# Replacements in a nanobody designed against an inhibitor I9 domain

The target is an inhibitor I9 domain-containing protein from Tricholomatineae, possibly a single domain of it: MSQSRSIIVFKESASMEDVRHLMDEVKQNGGHITNVYDSLFKGFAAVMSDTQLHTLQSAAKFRSSVIDYIESDGIVTTFA

The starting binder is a nanobody (VHH) of 112 residues: EVQLVESGGGLVQAGGSLRLSCVASGITVSTTGIAWYRQPPGNERDWVATIFRSLTLYADSVKGRFTVSRDNAKNTLYLQMNSLEPEDTATYYCWDEENEIWGQGTLVTVSS

This is the structural model for those sequences.
Amino acid sequence: MSQSRSIIVFKESASMEDVRHLMDEVKQNGGHITNVYDSLFKGFAAVMSDTQLHTLQSAAKFRSSVIDYIESDGIVTTFA
Amino acid sequence: EVQLVESGGGLVQAGGSLRLSCVASGITVSTTGIAWYRQPPGNERDWVATIFRSLTLYADSVKGRFTVSRDNAKNTLYLQMNSLEPEDTATYYCWDEENEIWGQGTLVTVSS
């Protein structure tokens, strides 16, 4: 199965608690957090399945979203 | 036609619990992003929680006290509210994130 690494950038109004909560949701659904950012912007980088990535990309468009945008950073592929 | 109908509001003592329902039609709750908002008297609508597929998110003010869930067979969302405080007093609304439709709301009053 392929997974991709993405950077989730949060709105300026988001708290680090919002960031941590979403990281927990990503981990609960099989994703892996690789970096956490709290200096120039709030966010994290994670390796996650295409399904989970598409869910977050759709959710980023919601009125309720604390996500500003998601940027793809690369694809991690496992070869047998 | 998309409709969201909230129910379950009422008067509850501080520290109590209440479960709100949001019955949906015209959409499928298992695949649609839906949020709970609340509007305290004289204030703007504030986000409370969102459920979308496997994703659940909560406002800081309700984390640990409120739980959003759904029953796909009844096409219904729930908001379980525990450890209620007077500050939770508001009209609670469902919001369809994708079709941009509000429900009519259900009033929750928390007395001290």

The site combines a helical surface of the target, including H21, L22, E25, N29 and T55 to A59, with a loop carrying F62, R63, S64 and V66. The binder's CDR2 lies mostly against the helices, while its framework residues Y37 and W47 and CDR3 residues W95 and E97 meet the loop. Numbering is sequential along each chain and follows no antibody scheme.

All structures and binding effects here are computed, not measured. Each variant is built on and compared with the reference, the best design up to that point.

## F52Y/L57F

Both replacements fall in the binder's CDR2. F52 rests against target T55, S58, A59 and F62, and L57 touches target H21. The predicted verdict on F52Y/L57F is beneficial, and this variant becomes the reference.

Y52 keeps the same partners as the phenylalanine. F57 trades target H21 for L22 and V66, a nonpolar surface that plausibly suits its ring. Elsewhere, binder K63 gains a salt bridge to target E17. The new packing makes L57F a tempting explanation, but the two replacements are not tested separately.

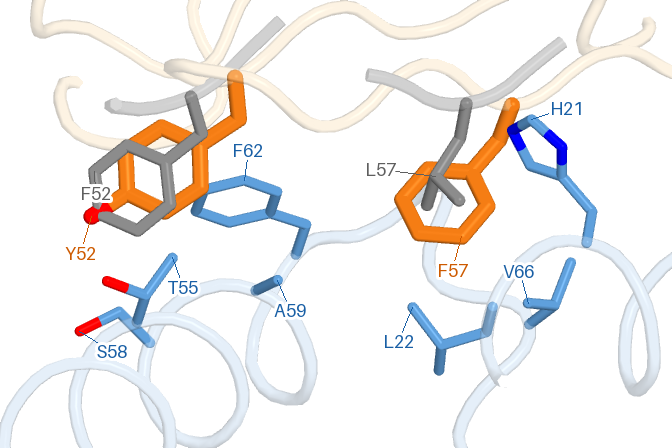
F52Y/L57F near target H21, L22, T55, S58, A59, F62 and V66, with old side chains in gray, new ones in orange and target residues in blue. Throughout, dashed lines are the polar contacts of just the one model drawn; the discussion ignores those that don't recur across predictions.

## A35I/Y52W

Binder A35, in CDR1, only grazes target S64, while Y52 covers the patch formed by target T55, S58, A59 and F62. The A35I/Y52W variant is expected to bind far more weakly than the reference, which stays in place.

No reliable bound arrangement emerges, so there are no new contacts to read. Both replacements add bulk, and either could crowd the interface.

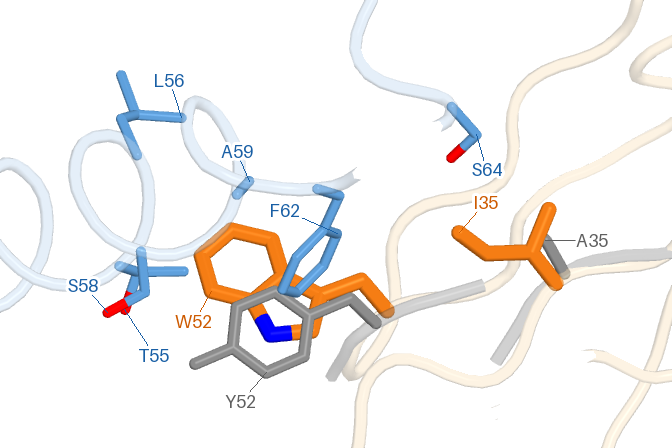
A35I/Y52W laid onto the reference pose, beside target T55, L56, S58, A59, F62 and S64.

## G33E

Binder G33, also in CDR1, has no side chain and makes only marginal contact with target F62. After G33E, the predicted affinity for the target is much lower, and the replacement is dropped.

The complex can no longer be modelled with confidence. Glutamate brings both volume and charge close to an aromatic ring, and this variant alone cannot show which matters.

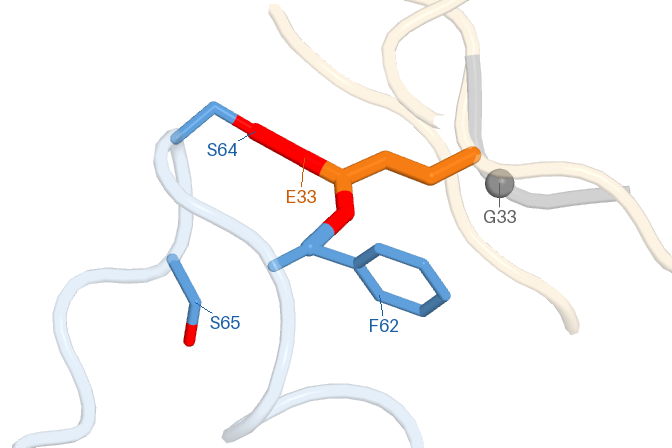
G33E with target F62, S64 and S65.

## T50L/S54K

These CDR2 positions both carry hydroxyl groups. In the reference, binder T50 hydrogen-bonds to target S64 and binder S54 to target E25. With T50L/S54K in place, computed binding falls steeply, so the reference is unchanged.

The variant's position on the target is uncertain. Leucine cannot make the threonine's hydrogen bond, and lysine is much longer than serine, so either change could disturb the fit.

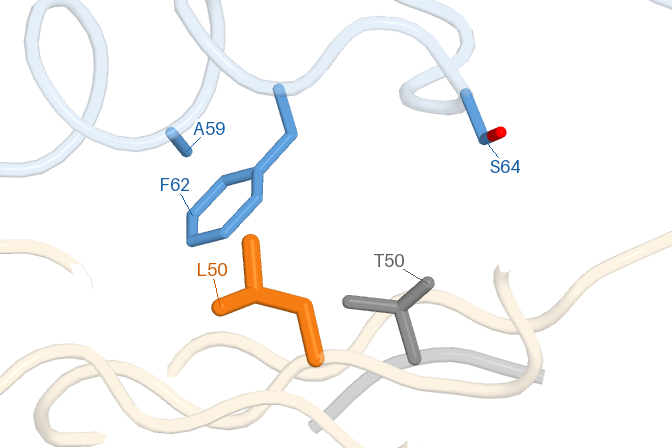
The T50L replacement with target A59, F62 and S64.

## G33R

This variant puts arginine at binder G33, on the edge of target F62. Modelled recognition of the target is far poorer, and the glycine stays.

Again there is no trustworthy pose. Since positive and negative side chains fare alike, the sign of the charge is unlikely to be the problem. A lack of room would explain both results.

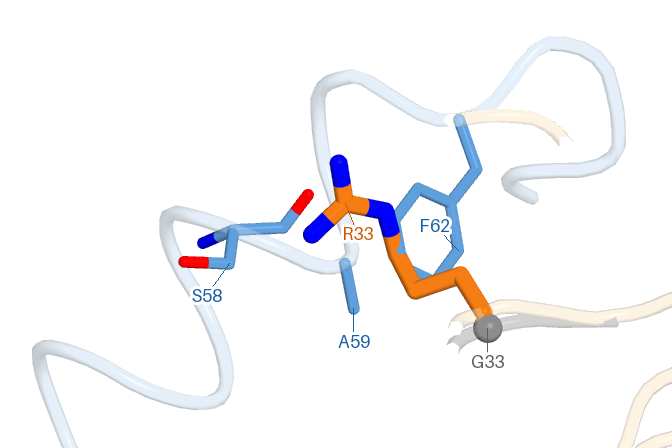
G33R laid onto the reference pose, beside target S58, A59 and F62.

## G33F/Y52L

Binder G33 and Y52 both border target F62, and Y52 also lies on target T55, S58 and A59. The pair of replacements adds a ring at one position and removes it from the other. The variant's affinity is estimated to be far below that of the reference, and it is set aside.

With no dependable model of the complex, nothing suggests that F33 can stand in for the tyrosine. The loss could come from either replacement or both.

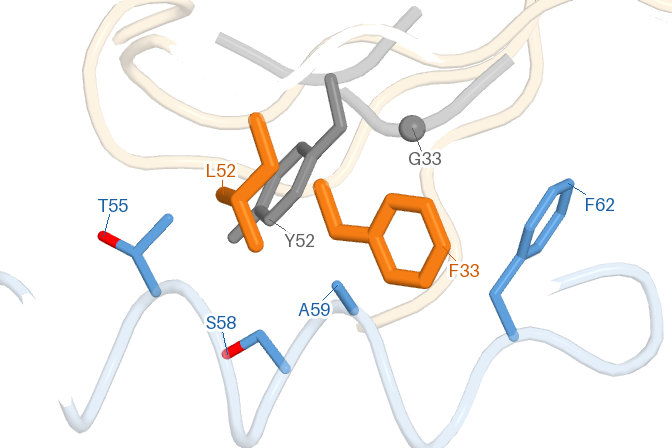
G33F/Y52L with target T55, S58, A59 and F62.

## Y52I

Here the only change is at binder Y52, whose ring spans target T55, S58, A59 and F62. Y52I is predicted to be strongly detrimental and is not carried forward.

The binder finds no convincing placement. Isoleucine is hydrophobic, but it branches close to the backbone and lacks a flat face. The patch therefore seems to need a particular shape as well as nonpolar character.

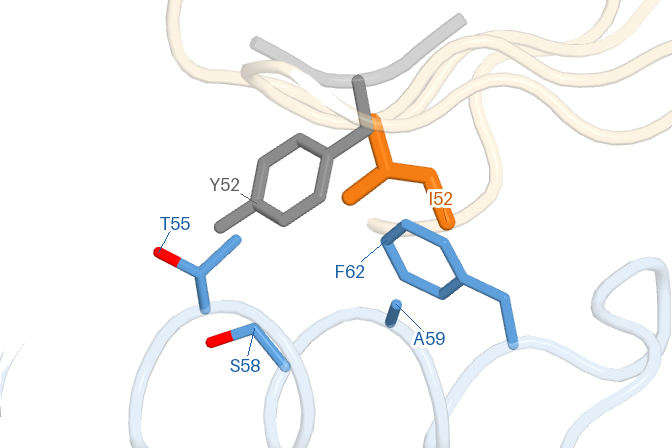
Y52I with target T55, S58, A59 and F62.

## Y52V/E98D

Valine replaces binder Y52 on the same target patch, and aspartate replaces E98, a CDR3 residue that just brushes target F62. This variant is expected to bind much more weakly than the reference, so neither replacement is kept.

Its bound geometry is unresolved. Valine is a smaller relative of isoleucine, so Y52V may well be enough to account for the loss. The effect of shortening E98 remains unknown.

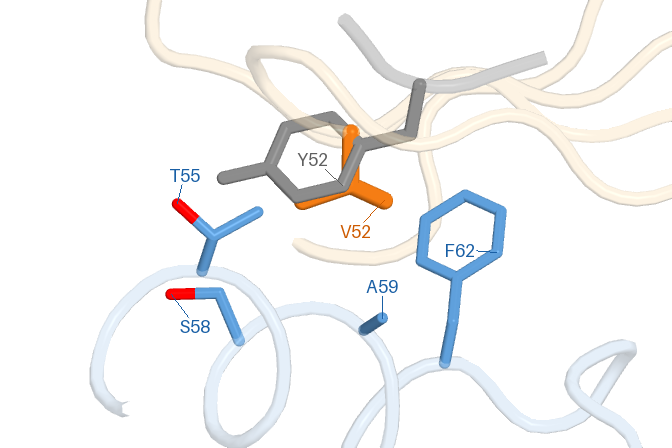
The Y52V replacement with target T55, S58, A59 and F62.

## S54K

Binder S54 hydrogen-bonds to target E25, and this time it is replaced alone. After S54K, the computed affinity is lower, and the reference holds.

K54 leans against target N29, and the hydrogen bond to E25 is gone. Although lysine could in principle pair with that glutamate, no salt bridge appears. A short polar group probably fits this spot better. The decline is milder than with T50L/S54K, which suggests that T50L adds damage of its own in that pair.

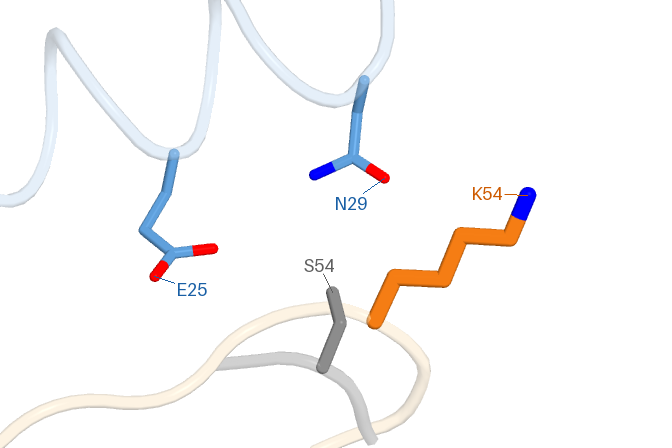
S54K with target E25 and N29.

## Y52G

This replacement removes the whole side chain of binder Y52 from its place against target T55, S58, A59 and F62. With Y52G in place, predicted binding drops sharply, and the tyrosine is retained.

No well-defined complex results. Glycine cannot crowd the target, so the likely cause is lost packing, perhaps along with a more flexible CDR2.

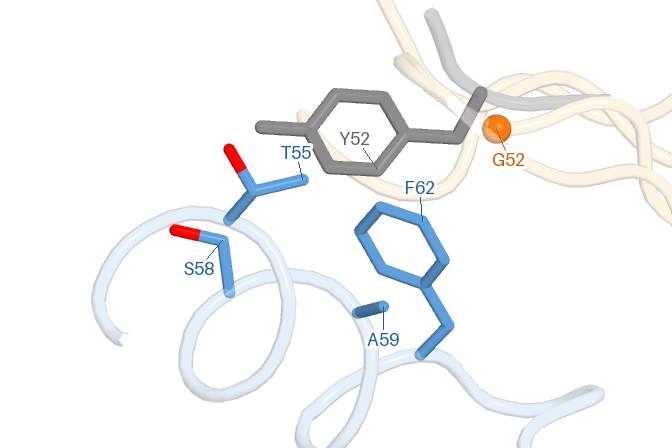
Y52G laid onto the reference pose, beside target T55, S58, A59 and F62.

## G33R/S54R

Arginine goes in at both binder G33, next to target F62, and binder S54, the hydrogen-bond partner of target E25. In this variant, recognition of the target is predicted to be much poorer, and the reference remains.

The pose is once more unreliable. G33R does the same by itself, so the result says little about S54R except that it offers no rescue.

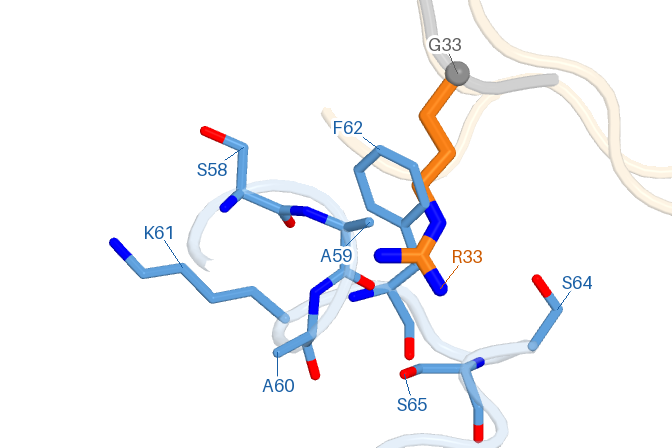
The G33R replacement laid onto the reference pose, beside target S58 to F62, S64 and S65.

## G33N/Y52H

Asparagine replaces binder G33 at the fringe of target F62, and histidine replaces Y52 over target T55, S58, A59 and F62. The estimated affinity is far lower than that of the reference, and both replacements are discarded.

The modelling settles on no credible complex. Histidine keeps a ring, though a smaller and more polar one, but its effect cannot be separated from that of filling position 33.

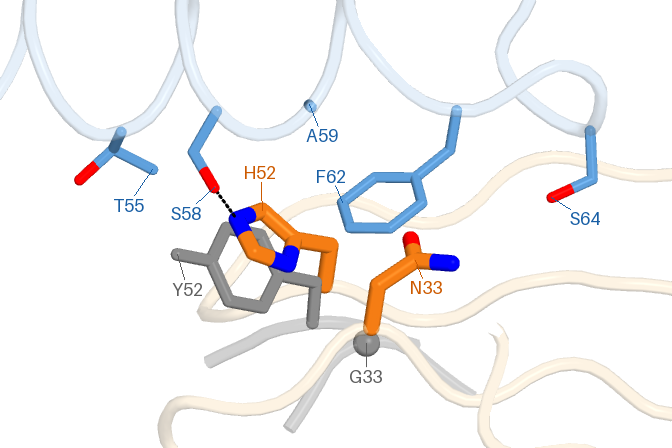
G33N/Y52H with target T55, S58, A59, F62 and S64.

## S54N/L55F

In CDR2, binder S54 hydrogen-bonds to target E25, and its neighbor L55 lies against target E25 and L56. S54N/L55F is computed to be beneficial and becomes the new reference.

N54 hydrogen-bonds to target N29, as the serine does in the starting design. F55 keeps the leucine's partners and extends to target L22, V26 and T55, apparently filling more of the largely nonpolar surface between the helices.

Nearby, binder T56 adds a side-chain hydrogen bond to target H21 and a backbone one to E25, and binder Y58 settles against H21. The salt bridge from binder K63 to target E17 is lost. Broader packing and better polar contacts may both contribute, so the credit belongs to the pair.

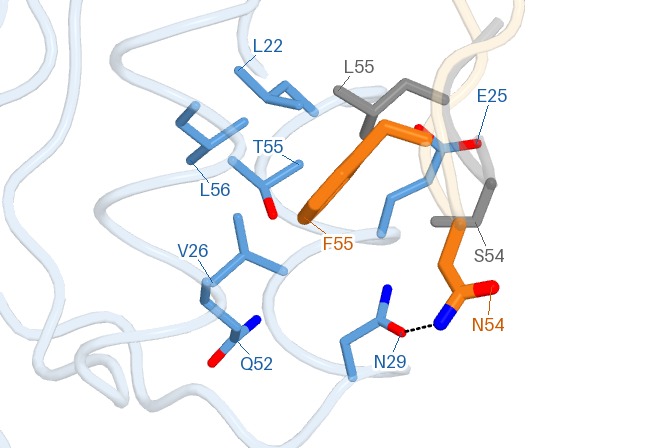
S54N/L55F with target L22, E25, V26, N29, Q52, T55 and L56.

## G33N

Binder G33, still only skimming target F62, now takes asparagine alone on the updated reference. The variant is predicted to show far weaker binding, and it is not adopted.

Even this modest, uncharged side chain leaves the pose in doubt. Position 33 may have very little space, or may need a backbone conformation that glycine adopts most easily. G33N could thus also explain the G33N/Y52H result, leaving histidine at 52 an open question.

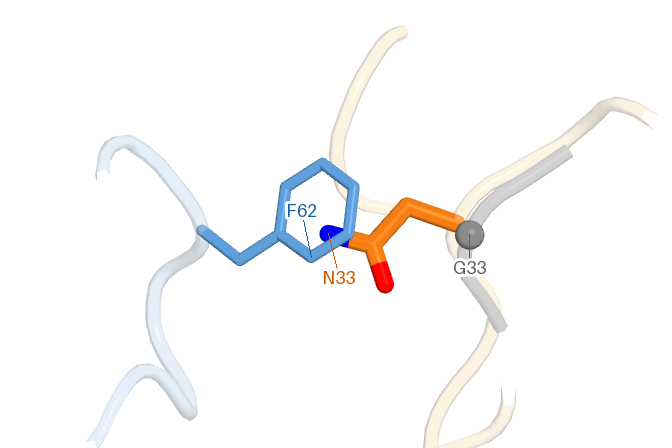
G33N laid onto the reference pose, beside target F62.

## R53I/F57V

Binder R53 contacts target T55, and binder F57 sits on target L22 and V66. After R53I/F57V, the modelled affinity is greatly reduced, so the reference stands.

No firm pose is available to interpret. Valine probably cannot reach the surface that F57 covers, and isoleucine puts a branched nonpolar group in place of a long, charged one. Either might be responsible.

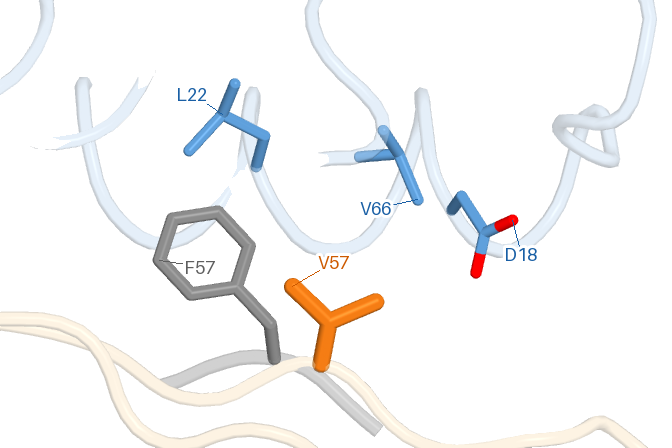
The F57V replacement with target D18, L22 and V66.

## R53K

This replacement keeps the positive charge of binder R53, which lies against target T55. With R53K in place, predicted binding rises, and the variant takes over as the reference.

K53 touches the same threonine and gains no new partner. The improvement belongs to this single replacement, but the contacts do not explain it.

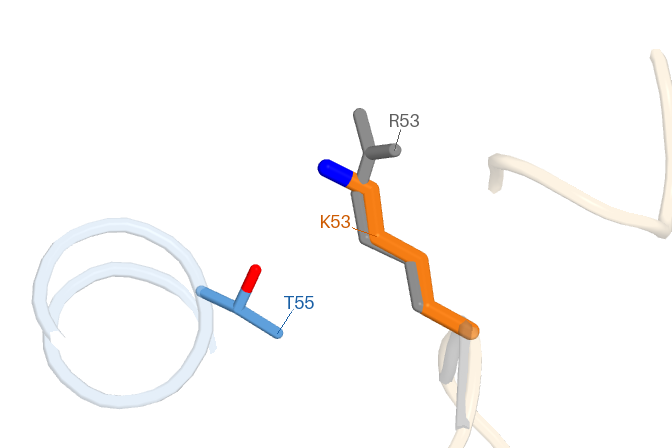
R53K with target T55.

## I34L/W95F

Binder I34, in CDR1, has no lasting contact with the target, while W95, in CDR3, lies against target R63. In the I34L/W95F variant, computed recognition of the target is better, and both replacements are kept.

L34 likewise makes no consistent contact, and F95 preserves the packing on target R63, an arrangement that suits an aromatic face and an arginine. The gains appear elsewhere: binder T50 and E98 now press against target F62, and binder F57 reaches target A59. The smaller ring or a change in the binder's internal packing may let the surfaces sit closer, though neither replacement is isolated.

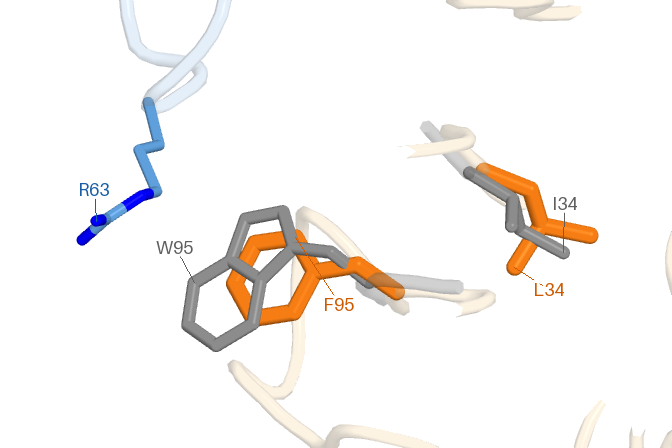
I34L/W95F, with target R63 drawn.

## The final design

The best design overall carries I34L, F52Y, R53K, S54N, L55F, L57F and W95F. It is predicted to bind far better than the starting nanobody, with a confidently modelled interface.

Its sequence is: EVQLVESGGGLVQAGGSLRLSCVASGITVSTTGLAWYRQPPGNERDWVATIYKNFTFYADSVKGRFTVSRDNAKNTLYLQMNSLEPEDTATYYCFDEENEIWGQGTLVTVSS

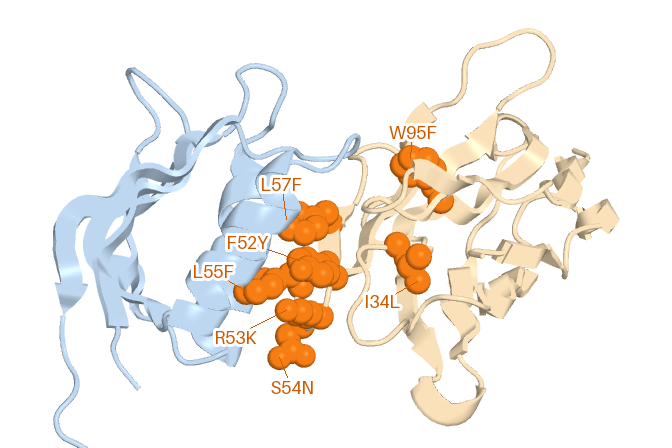
The whole final complex, with the target in pale blue, the binder in pale orange and the side chains that differ from the start as orange spheres.

## What this target wants from a binder

The predictions favor an aromatic CDR2 against the target's helices. Binder position 52 suits tyrosine or phenylalanine over target T55, S58, A59 and F62. Phenylalanines at 55 and 57, each introduced with another replacement, cover target L22, V26, L56 and V66 between them. Around these rings, the models prefer lysine to arginine at 53 and a short polar residue at 54, while binder T56 hydrogen-bonds to target H21 and E25.

At the target's loop, binder Y37, T50 and E97 provide hydrogen bonds to S64, and an aromatic residue at binder position 95 lies against target R63. Y37, T56 and E97 are never varied, so their importance is inferred from contacts alone.

The predictions argue against isoleucine or glycine at binder position 52 and lysine at 54. Paired replacements also cast doubt on leucine at 50, valine at 57, and tryptophan, leucine or valine at 52. Most consistently, they favor leaving binder G33 alone: it hardly contacts the target, yet every variant that replaces it is predicted to bind far more weakly.